# Reading a minibinder interface on D-aminoacyl-tRNA deacylase

The starting design is a 91-residue minibinder that lays its strands against a helix and neighbouring strands of its target, a eukaryotic D-aminoacyl-tRNA deacylase.

Target: MKAVIQRVTAASVTVDGEVVGQIGRGLCLLVGIAVDDTPKDVDWLAKKVTTLRLFEDAETGKAWDKSVKDLDLGILSVSQFTLYAVTSKGAKPDFHLAAKSDMSKDMYMGFLEKLGTAHKPERIQDGRFGAMMNVNIQNDGPVTILLDSRSK

Starting binder: ETVTMAVSVYPKKGESKAETKARAEKAIAVIEEAKKKSKDPDQKMTVKLYPINAEPEDDPFLKFRIFVKASKELVKEIKKALEAKGFDTNH

Predicted structure:
């Protein structure tokens, strides 16, 4: 299970001109699910996302001191199967390592629920699974972290 | 063995947060009725409702989210029942 984490001042998802998910300051996630992912991969990723210290302490000025959970900030999660692109065989990417649509949808919804349990359910925003989405990301830093539950 | 589904209930044009919540509660009633009418009415199901906001302080309001954890067979029946009542289950 893979994630791209971006620290943001704002992020949103629009589908057909309508906002379906939006946060101010917090984390924007792009999340990919592999064919062989399990609930243990979900638990690991939800815990890492909510506990990583990617924010400054506003009182002390210490960098990398506070998590999204410590600051009660928003998480916008977007499913992104293309994180499992295989490009070694030519210009056309192959996605055979990504989970099938039905399996990936069920596991992704489980991940959203686990993020809520690990942080706060009301702080977990999402896109629309399998839709064409416009994802607006105002990266703060920039700060971008790659996570892989299989390369801990 | 259970799977997780999610249902999002967005405000209609001019609809208040309270009115949107009432429609989300109607969706929960449809979900509970589908379990009651199933082959195994006593099967395990969990249903949780959350308000979802753009900011930590509950403003602006975006939607209600319902998580349903049930058997794959019951989730299919729930999707049918919700769609028949005009709820969008394509999440």
């Amino acid at each position: 299970m893979k994630a791209v984490i971006q620290r943001v001042t704002a992020a949103s998802v629009t589908v057909d001109g309508e906002v379906v998910g939006q946060i101010g300051r917090g984390l924007c996630l792009l999340v990919g699910i592999a064919v062989d992912d399990t609930p243990k991969d979900v638990d690991w990723l939800a815990k890492k996302v909510t506990t990583l210290r990617l924010f400054e302490d506003a009182e002390t000025g210490k960098a990398w001191d506070k998590s999204v959970k410590d600051l009660d900030l928003g998480i916008l999660s977007v499913s992104q199967f293309t994180l499992y692109a295989v490009t070694s065989k030519g210009a056309k990417p192959d996605f055979h390592l990504a989970a099938k649509s039905d399996m990936s949808k069920d596991m992704y919804m489980g991940f959203l629920e686990k993020l809520g349990t690990a942080h706060k359910p009301e702080r977990i925003q999402d896109g629309r699974f399998g839709a064409m989405m416009n994802v607006n990301i105002q990266n703060d830093g920039p700060v971008t972290i790659l996570l892989d539950s299989r390369s801990k | 063995e259970t799977v997780t589904m999610a249902v999002s209930v967005y405000p209609k044009k001019g609809e208040s947060k309270a009115e949107t919540k009432a429609r989300a509660e109607k969706a929960i009633a449809v979900i509970e009725e589908a379990k009651k009418k199933s082959k195994d009415p006593d099967q395990k199901m969990t249903v949780k409702l959350y308000p979802i906001n753009a900011e930590p302080e509950d403003d602006p309001f975006l939607k209600f989210r319902i998580f349903v954890k049930a058997s794959k067979e019951l989730v299919k029946e729930i999707k049918k029942a919700l769609e028949a009542k005009g709820f969008d289950t394509n999440h």

Nonpolar binder side chains meet the target's helix around Met109 and Leu112, while polar groups meet its strand from Ile124 to Asp126. Every structure and binding effect here is computed, not measured. Each mutant is built on the baseline, the best design so far, and compared with it.

## 1. Thr4→Lys

Binder Thr4 rests against target Met109 and Gly110. Would lysine leave binding unaffected?

No, predicted binding drops sharply, and the mutant cannot be placed reliably. A long, charged side chain probably fits poorly so close to the helix.

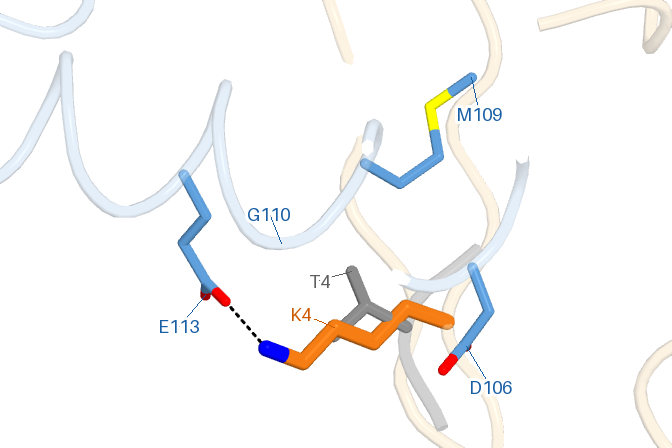
Thr4→Lys near target Met109 and Gly110, with the old side chain gray, the new one orange and target residues blue. Here and below, any dashes link polar atoms that lie close in one sampled model; the text counts only contacts that most of the models share.

## 2. Val3→Lys and Glu55→His

Binder Val3 touches target Asp106, while Glu55 grazes target Ile23, Gly24 and Arg123. Would this mutant bind better or worse than the baseline?

Worse, the prediction says. No dependable arrangement emerges, and the two mutations' effects cannot be separated.

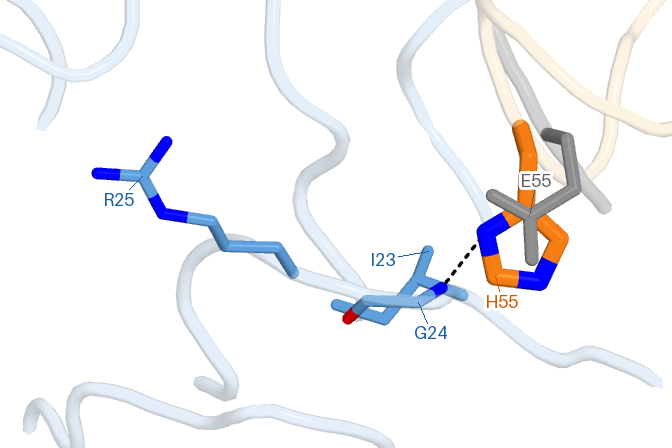
Glu55→His beside target Ile23, Gly24 and Arg25.

## 3. Lys63→Arg

Lys63, on the binder's third strand, forms a salt bridge with target Asp126. Does arginine help or hurt?

It hurts predicted binding badly, leaving the binder's placement uncertain. Since the charge is preserved, the site may depend on lysine's smaller tip or its hydrogen-bond geometry.

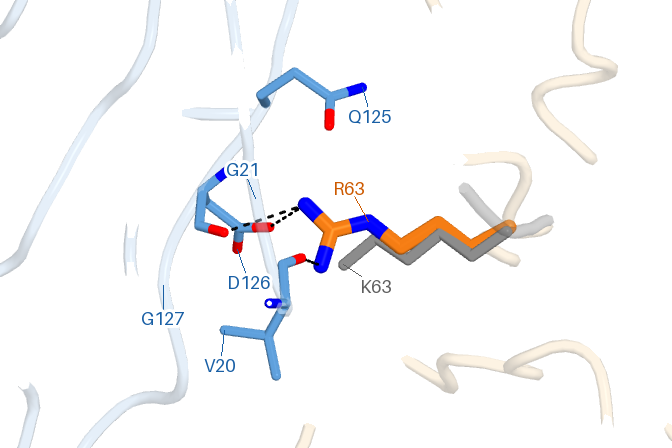
Lys63→Arg with target Val20, Gly21 and Asp126.

## 4. Phe67→Val and Thr89→Ile

Binder Phe67 lies against target Leu112 and Glu113, and Thr89 brushes target Lys105. Does this mutant outperform the baseline?

No, it is predicted to underperform by far, with no reliable docking. Losing the ring could remove useful packing, though this pair alone cannot establish that.

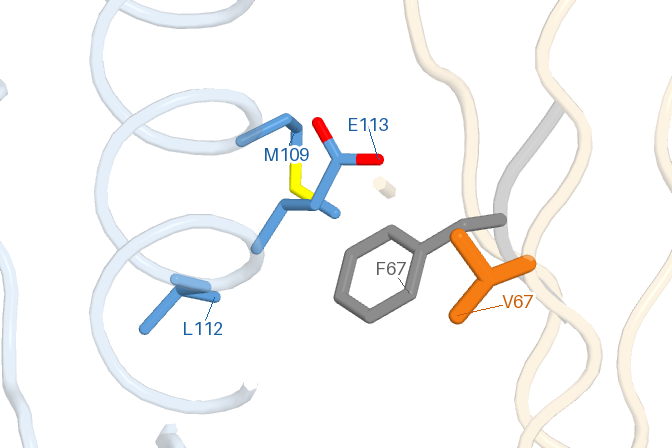
Phe67→Val facing target Met109, Leu112 and Glu113.

## 5. Asn53→Lys

Binder Asn53 makes a backbone hydrogen bond to target Gln125. Would one anticipate weaker binding with lysine?

No, comparable binding is expected, and the baseline stays. The bond persists, plausibly because a backbone contact asks little of the side chain.

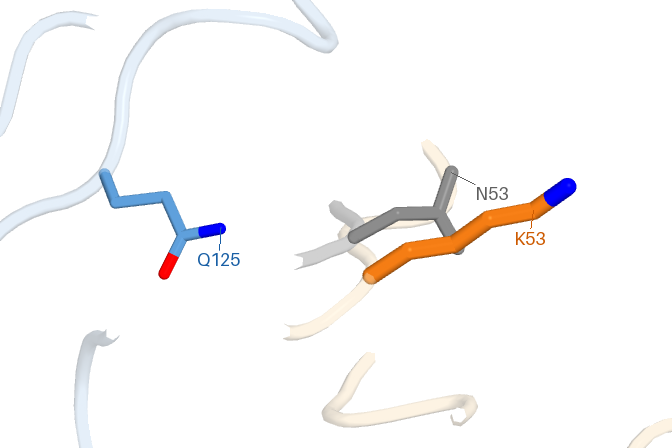
Asn53→Lys next to target Gln125.

## 6. Arg65→Gly and Lys69→Glu

Binder Arg65 bonds to the backbone of target Ile124 and pairs with Asp126, while binder Lys69 pairs with target Glu113. Is this mutant better, worse or the same?

Far worse in the prediction, with no trustworthy placement. Glycine removes arginine's bonding groups and may loosen the strand, while glutamate could repel Glu113. Either might be responsible.

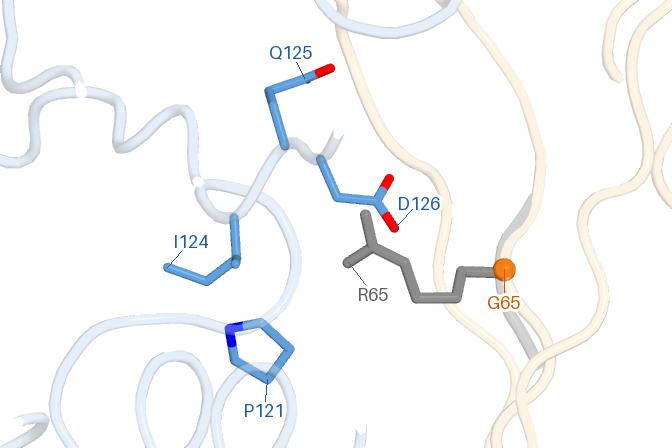
Arg65→Gly laid onto the earlier design's pose, near target Ile124 and Asp126.

## 7. Pro56→Asp

In a binder loop, Pro56 leans on target Arg123 and hydrogen-bonds to it through the backbone. Is it true that aspartate would leave binding unaffected?

Yes, predicted binding is essentially unchanged, and the mutation is not kept. Aspartate only skims Arg123, suggesting that the original contact contributes little.

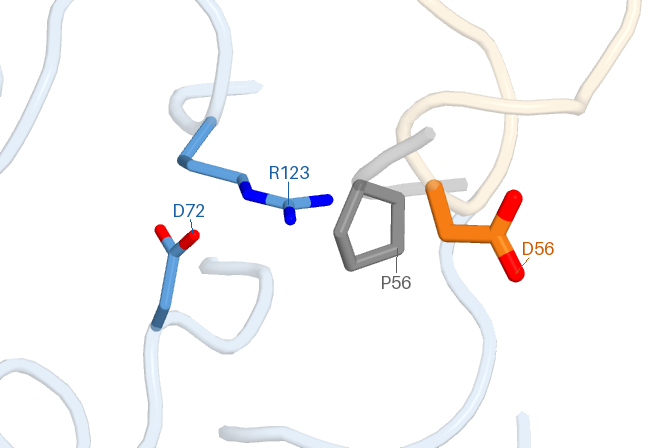
Pro56→Asp with target Asp72 and Arg123.

## 8. Phe67→Val

Binder Phe67, which covers target Leu112 and Glu113, now changes alone. Would valine bind better or worse?

Much worse, according to the prediction, and again no clear binding position emerges. This mutation is thus enough for a large loss without Thr89→Ile. Valine is hydrophobic too, but probably too short to replace the ring.

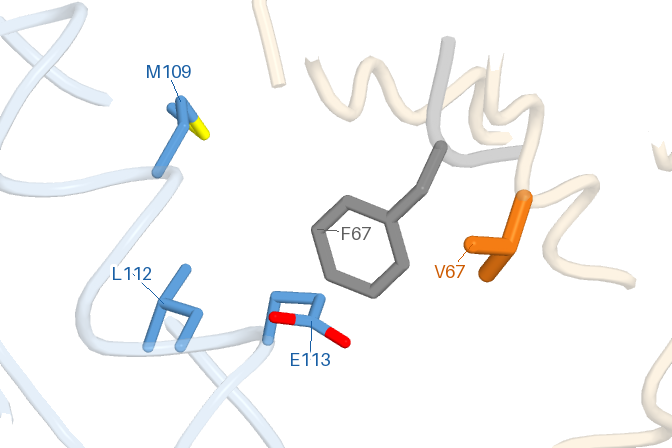
Phe67→Val beside target Met109, Leu112 and Glu113.

## 9. Glu55→Gln

Binder Glu55 has only glancing contact with target Ile23, Gly24 and Arg123. Does glutamine help or hurt?

Neither, as modelled, so glutamate stays. Gln55 makes backbone hydrogen bonds with target Gln22 and Gly24, bonds to the Glu122 backbone, and nestles against Ile23 and Arg123. Extra contacts need not mean stronger predicted binding.

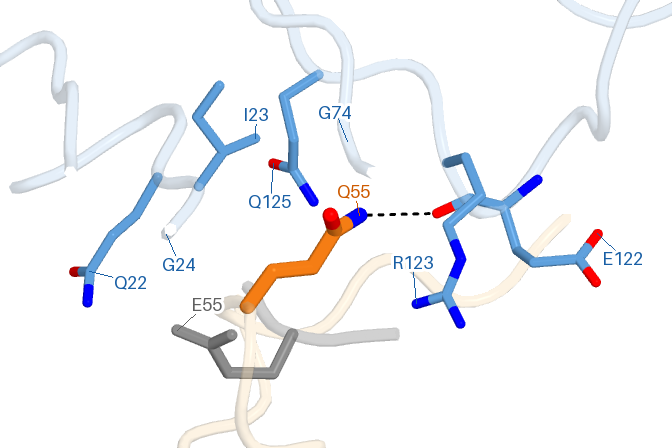
Glu55→Gln among target Gln22, Ile23, Gly24, Glu122 and Arg123.

## 10. Glu55→Leu and His91→Asn

Binder Glu55 sits loosely by target Ile23, and the terminal His91 skims a target patch including Met109 and Arg128. Does this mutant outperform the baseline?

No, its computed binding is weaker. Leu55 settles against Ile23 and Asn91 against Arg128, contacts that do not explain the decline.

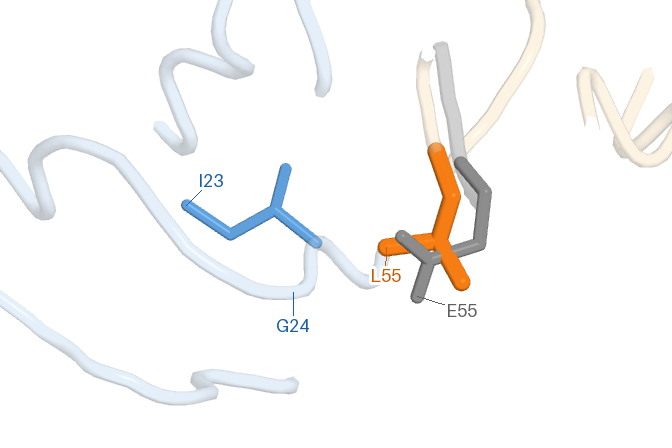
Glu55→Leu near target Ile23 and Gly24.

## 11. Asp42→Ser

Binder Asp42 occupies a loop with no lasting target contact. Would one expect serine to weaken binding?

No, similar binding is predicted, and the baseline stands. Serine also stays clear of the target, while binder Glu55 gains a hydrogen bond to the backbone of target Gly24, without evident benefit.

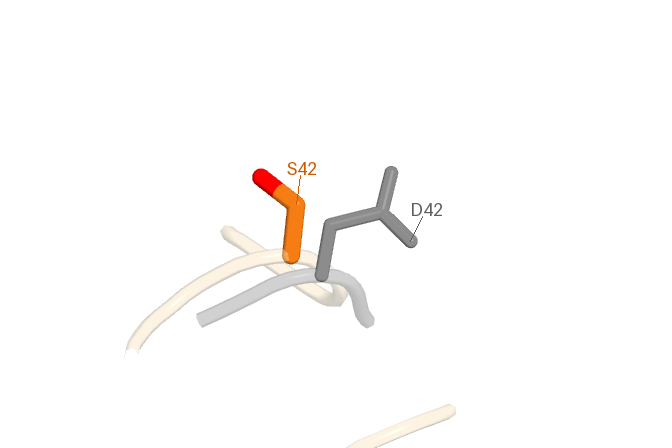
Asp42→Ser, with no target residue close enough to draw.

## 12. Phe61→Leu

Phe61, in the loop before the binder's third strand, makes no sustained target contact. Is the leucine mutant better, worse or the same?

Far better in the prediction, and it becomes the baseline. Leu61 does not engage the target either, and binder Lys69 loses its salt bridge with target Glu113. The contacts do not explain the gain. Perhaps leucine helps the adjoining strand settle.

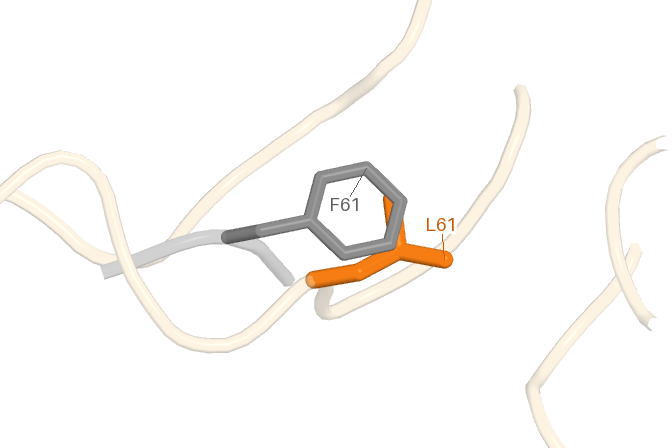
Phe61→Leu, with no target residue within drawing range.

## 13. Lys79→Tyr

In this baseline, Lys79 on the binder's second helix forms a salt bridge with target Asp106. Would tyrosine leave binding unaffected?

No, predicted binding rises, and tyrosine is carried forward. It only brushes target Lys105 and Asp106. Lys79 lay near the like-charged Lys105 in the starting design, so relief from repulsion may outweigh the lost bridge.

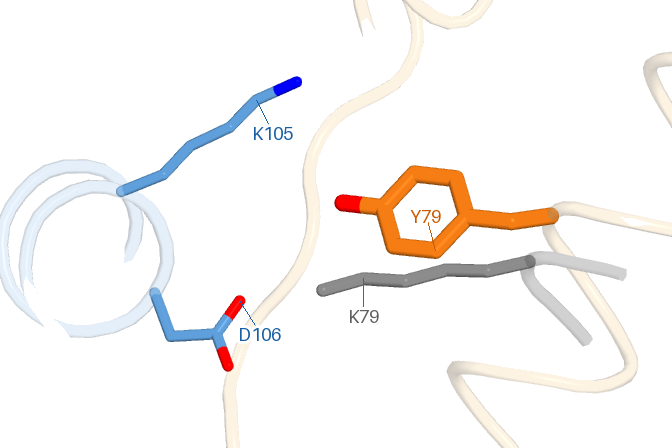
Lys79→Tyr beside target Lys105 and Asp106.

## 14. Val3→Thr and Arg65→Tyr

Binder Val3 now grazes target Asp106, while Arg65 still holds the target's Ile124 backbone and Asp126. Would this mutant bind better or worse?

Far worse, by prediction, with no settled placement. Tyrosine cannot replace the salt bridge. Both mutants lacking Arg65 fare badly, which suggests it matters, although neither changes it alone.

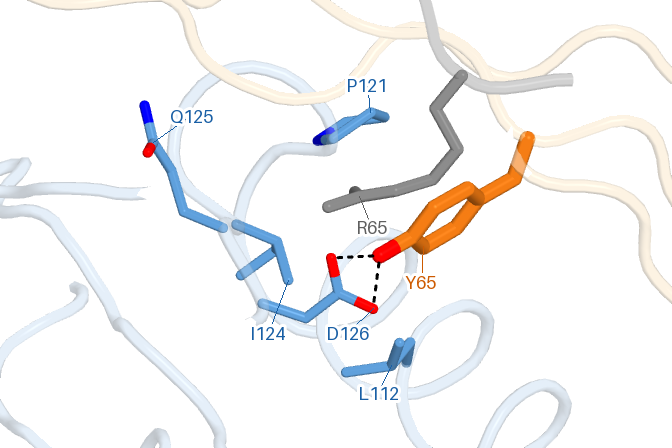
Arg65→Tyr near target Leu112, Ile124 and Asp126.

## 15. Met5→Trp and Leu62→Asn

Binder Met5 has no regular target contact, whereas Leu62 lies over target Gly21. Do these mutations help or hurt?

They hurt predicted binding greatly. Trp5 just reaches target Met109, and Asn62 loses touch with the target. The binder gains contacts with target Asp106 and Val20 but gives up others with Glu113, Gln125 and Gln22. Lost nonpolar cover or tryptophan's bulk could have shifted the fit.

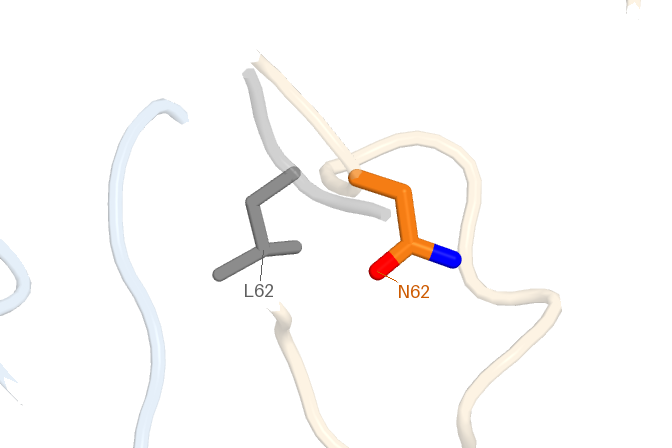
Leu62→Asn, with the old binder laid onto the new pose and no target residue near enough to draw.

## 16. Asn53→Tyr and Pro56→His

Binder Asn53 bonds through its backbone to target Gln125, and Pro56 now skims target Gly24. Would one anticipate weaker binding from this pair?

Yes, weaker binding is predicted. Tyr53 keeps the bond, and His56 meets target Gln22, but binder Ala54 and Glu55 lose their hold on that residue. New contacts with target Gly24 and Val19 apparently do not compensate.

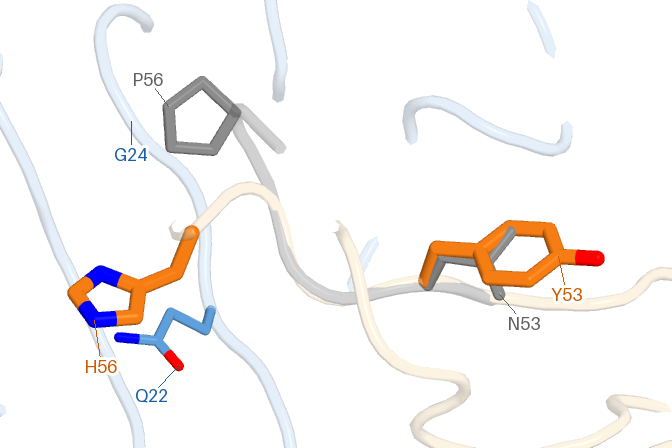
Asn53→Tyr and Pro56→His with target Gln22 and Gly24.

## 17. Ala6→Met and Leu49→Met

Binder Ala6 touches target Met109, while Leu49 has no persistent target contact. Is this mutant better, worse or the same?

Better, as computed, and both mutations are kept. Met6 reaches target Leu112 as well as Met109, Met49 stays off the interface, and binder Ile52 leaves target Gln125. Fuller hydrophobic packing is a plausible reason, though Met49 could contribute indirectly.

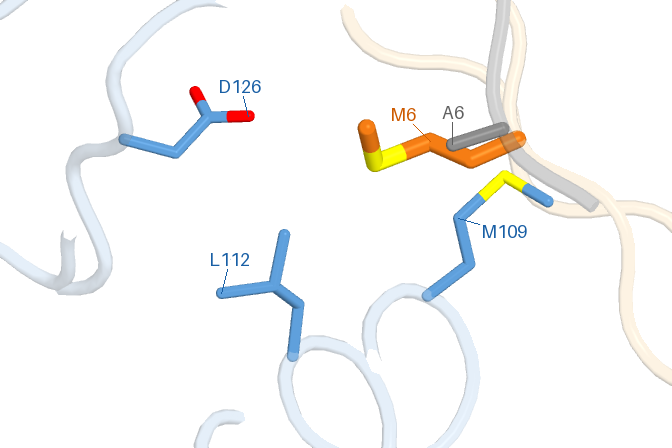
Ala6→Met with target Met109, Leu112 and Asp126.

## What this target wants

The best design carries Phe61→Leu, Lys79→Tyr, Ala6→Met and Leu49→Met. Its interface is confidently modelled, and it is predicted to bind far better than the start.

Final binder: ETVTMMVSVYPKKGESKAETKARAEKAIAVIEEAKKKSKDPDQKMTVKMYPINAEPEDDPLLKFRIFVKASKELVKEIYKALEAKGFDTNH

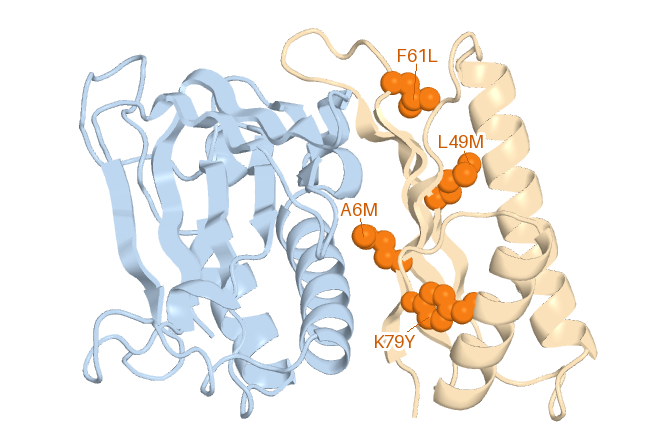
The final complex, with the target pale blue, the binder pale orange and side chains that differ from the start as orange spheres.

Against the target's helix, the predictions favor a compact threonine at binder position 4, phenylalanine's large ring at 67 and probably a longer nonpolar side chain at 6. At target Asp126 they favor binder Lys63 and, less certainly, Arg65. Binder Leu62 over target Gly21 also seems worth keeping. Outside this core, they prefer leucine to phenylalanine at 61 and tyrosine to lysine at 79.

Binder positions 53, 55 and 56 tolerate the single mutations tried, without gain, but every paired mutant involving them loses ground. The clearest things to avoid, as predicted, are lysine at 4, shrinking Phe67 to valine, and treating arginine as interchangeable with lysine at 63.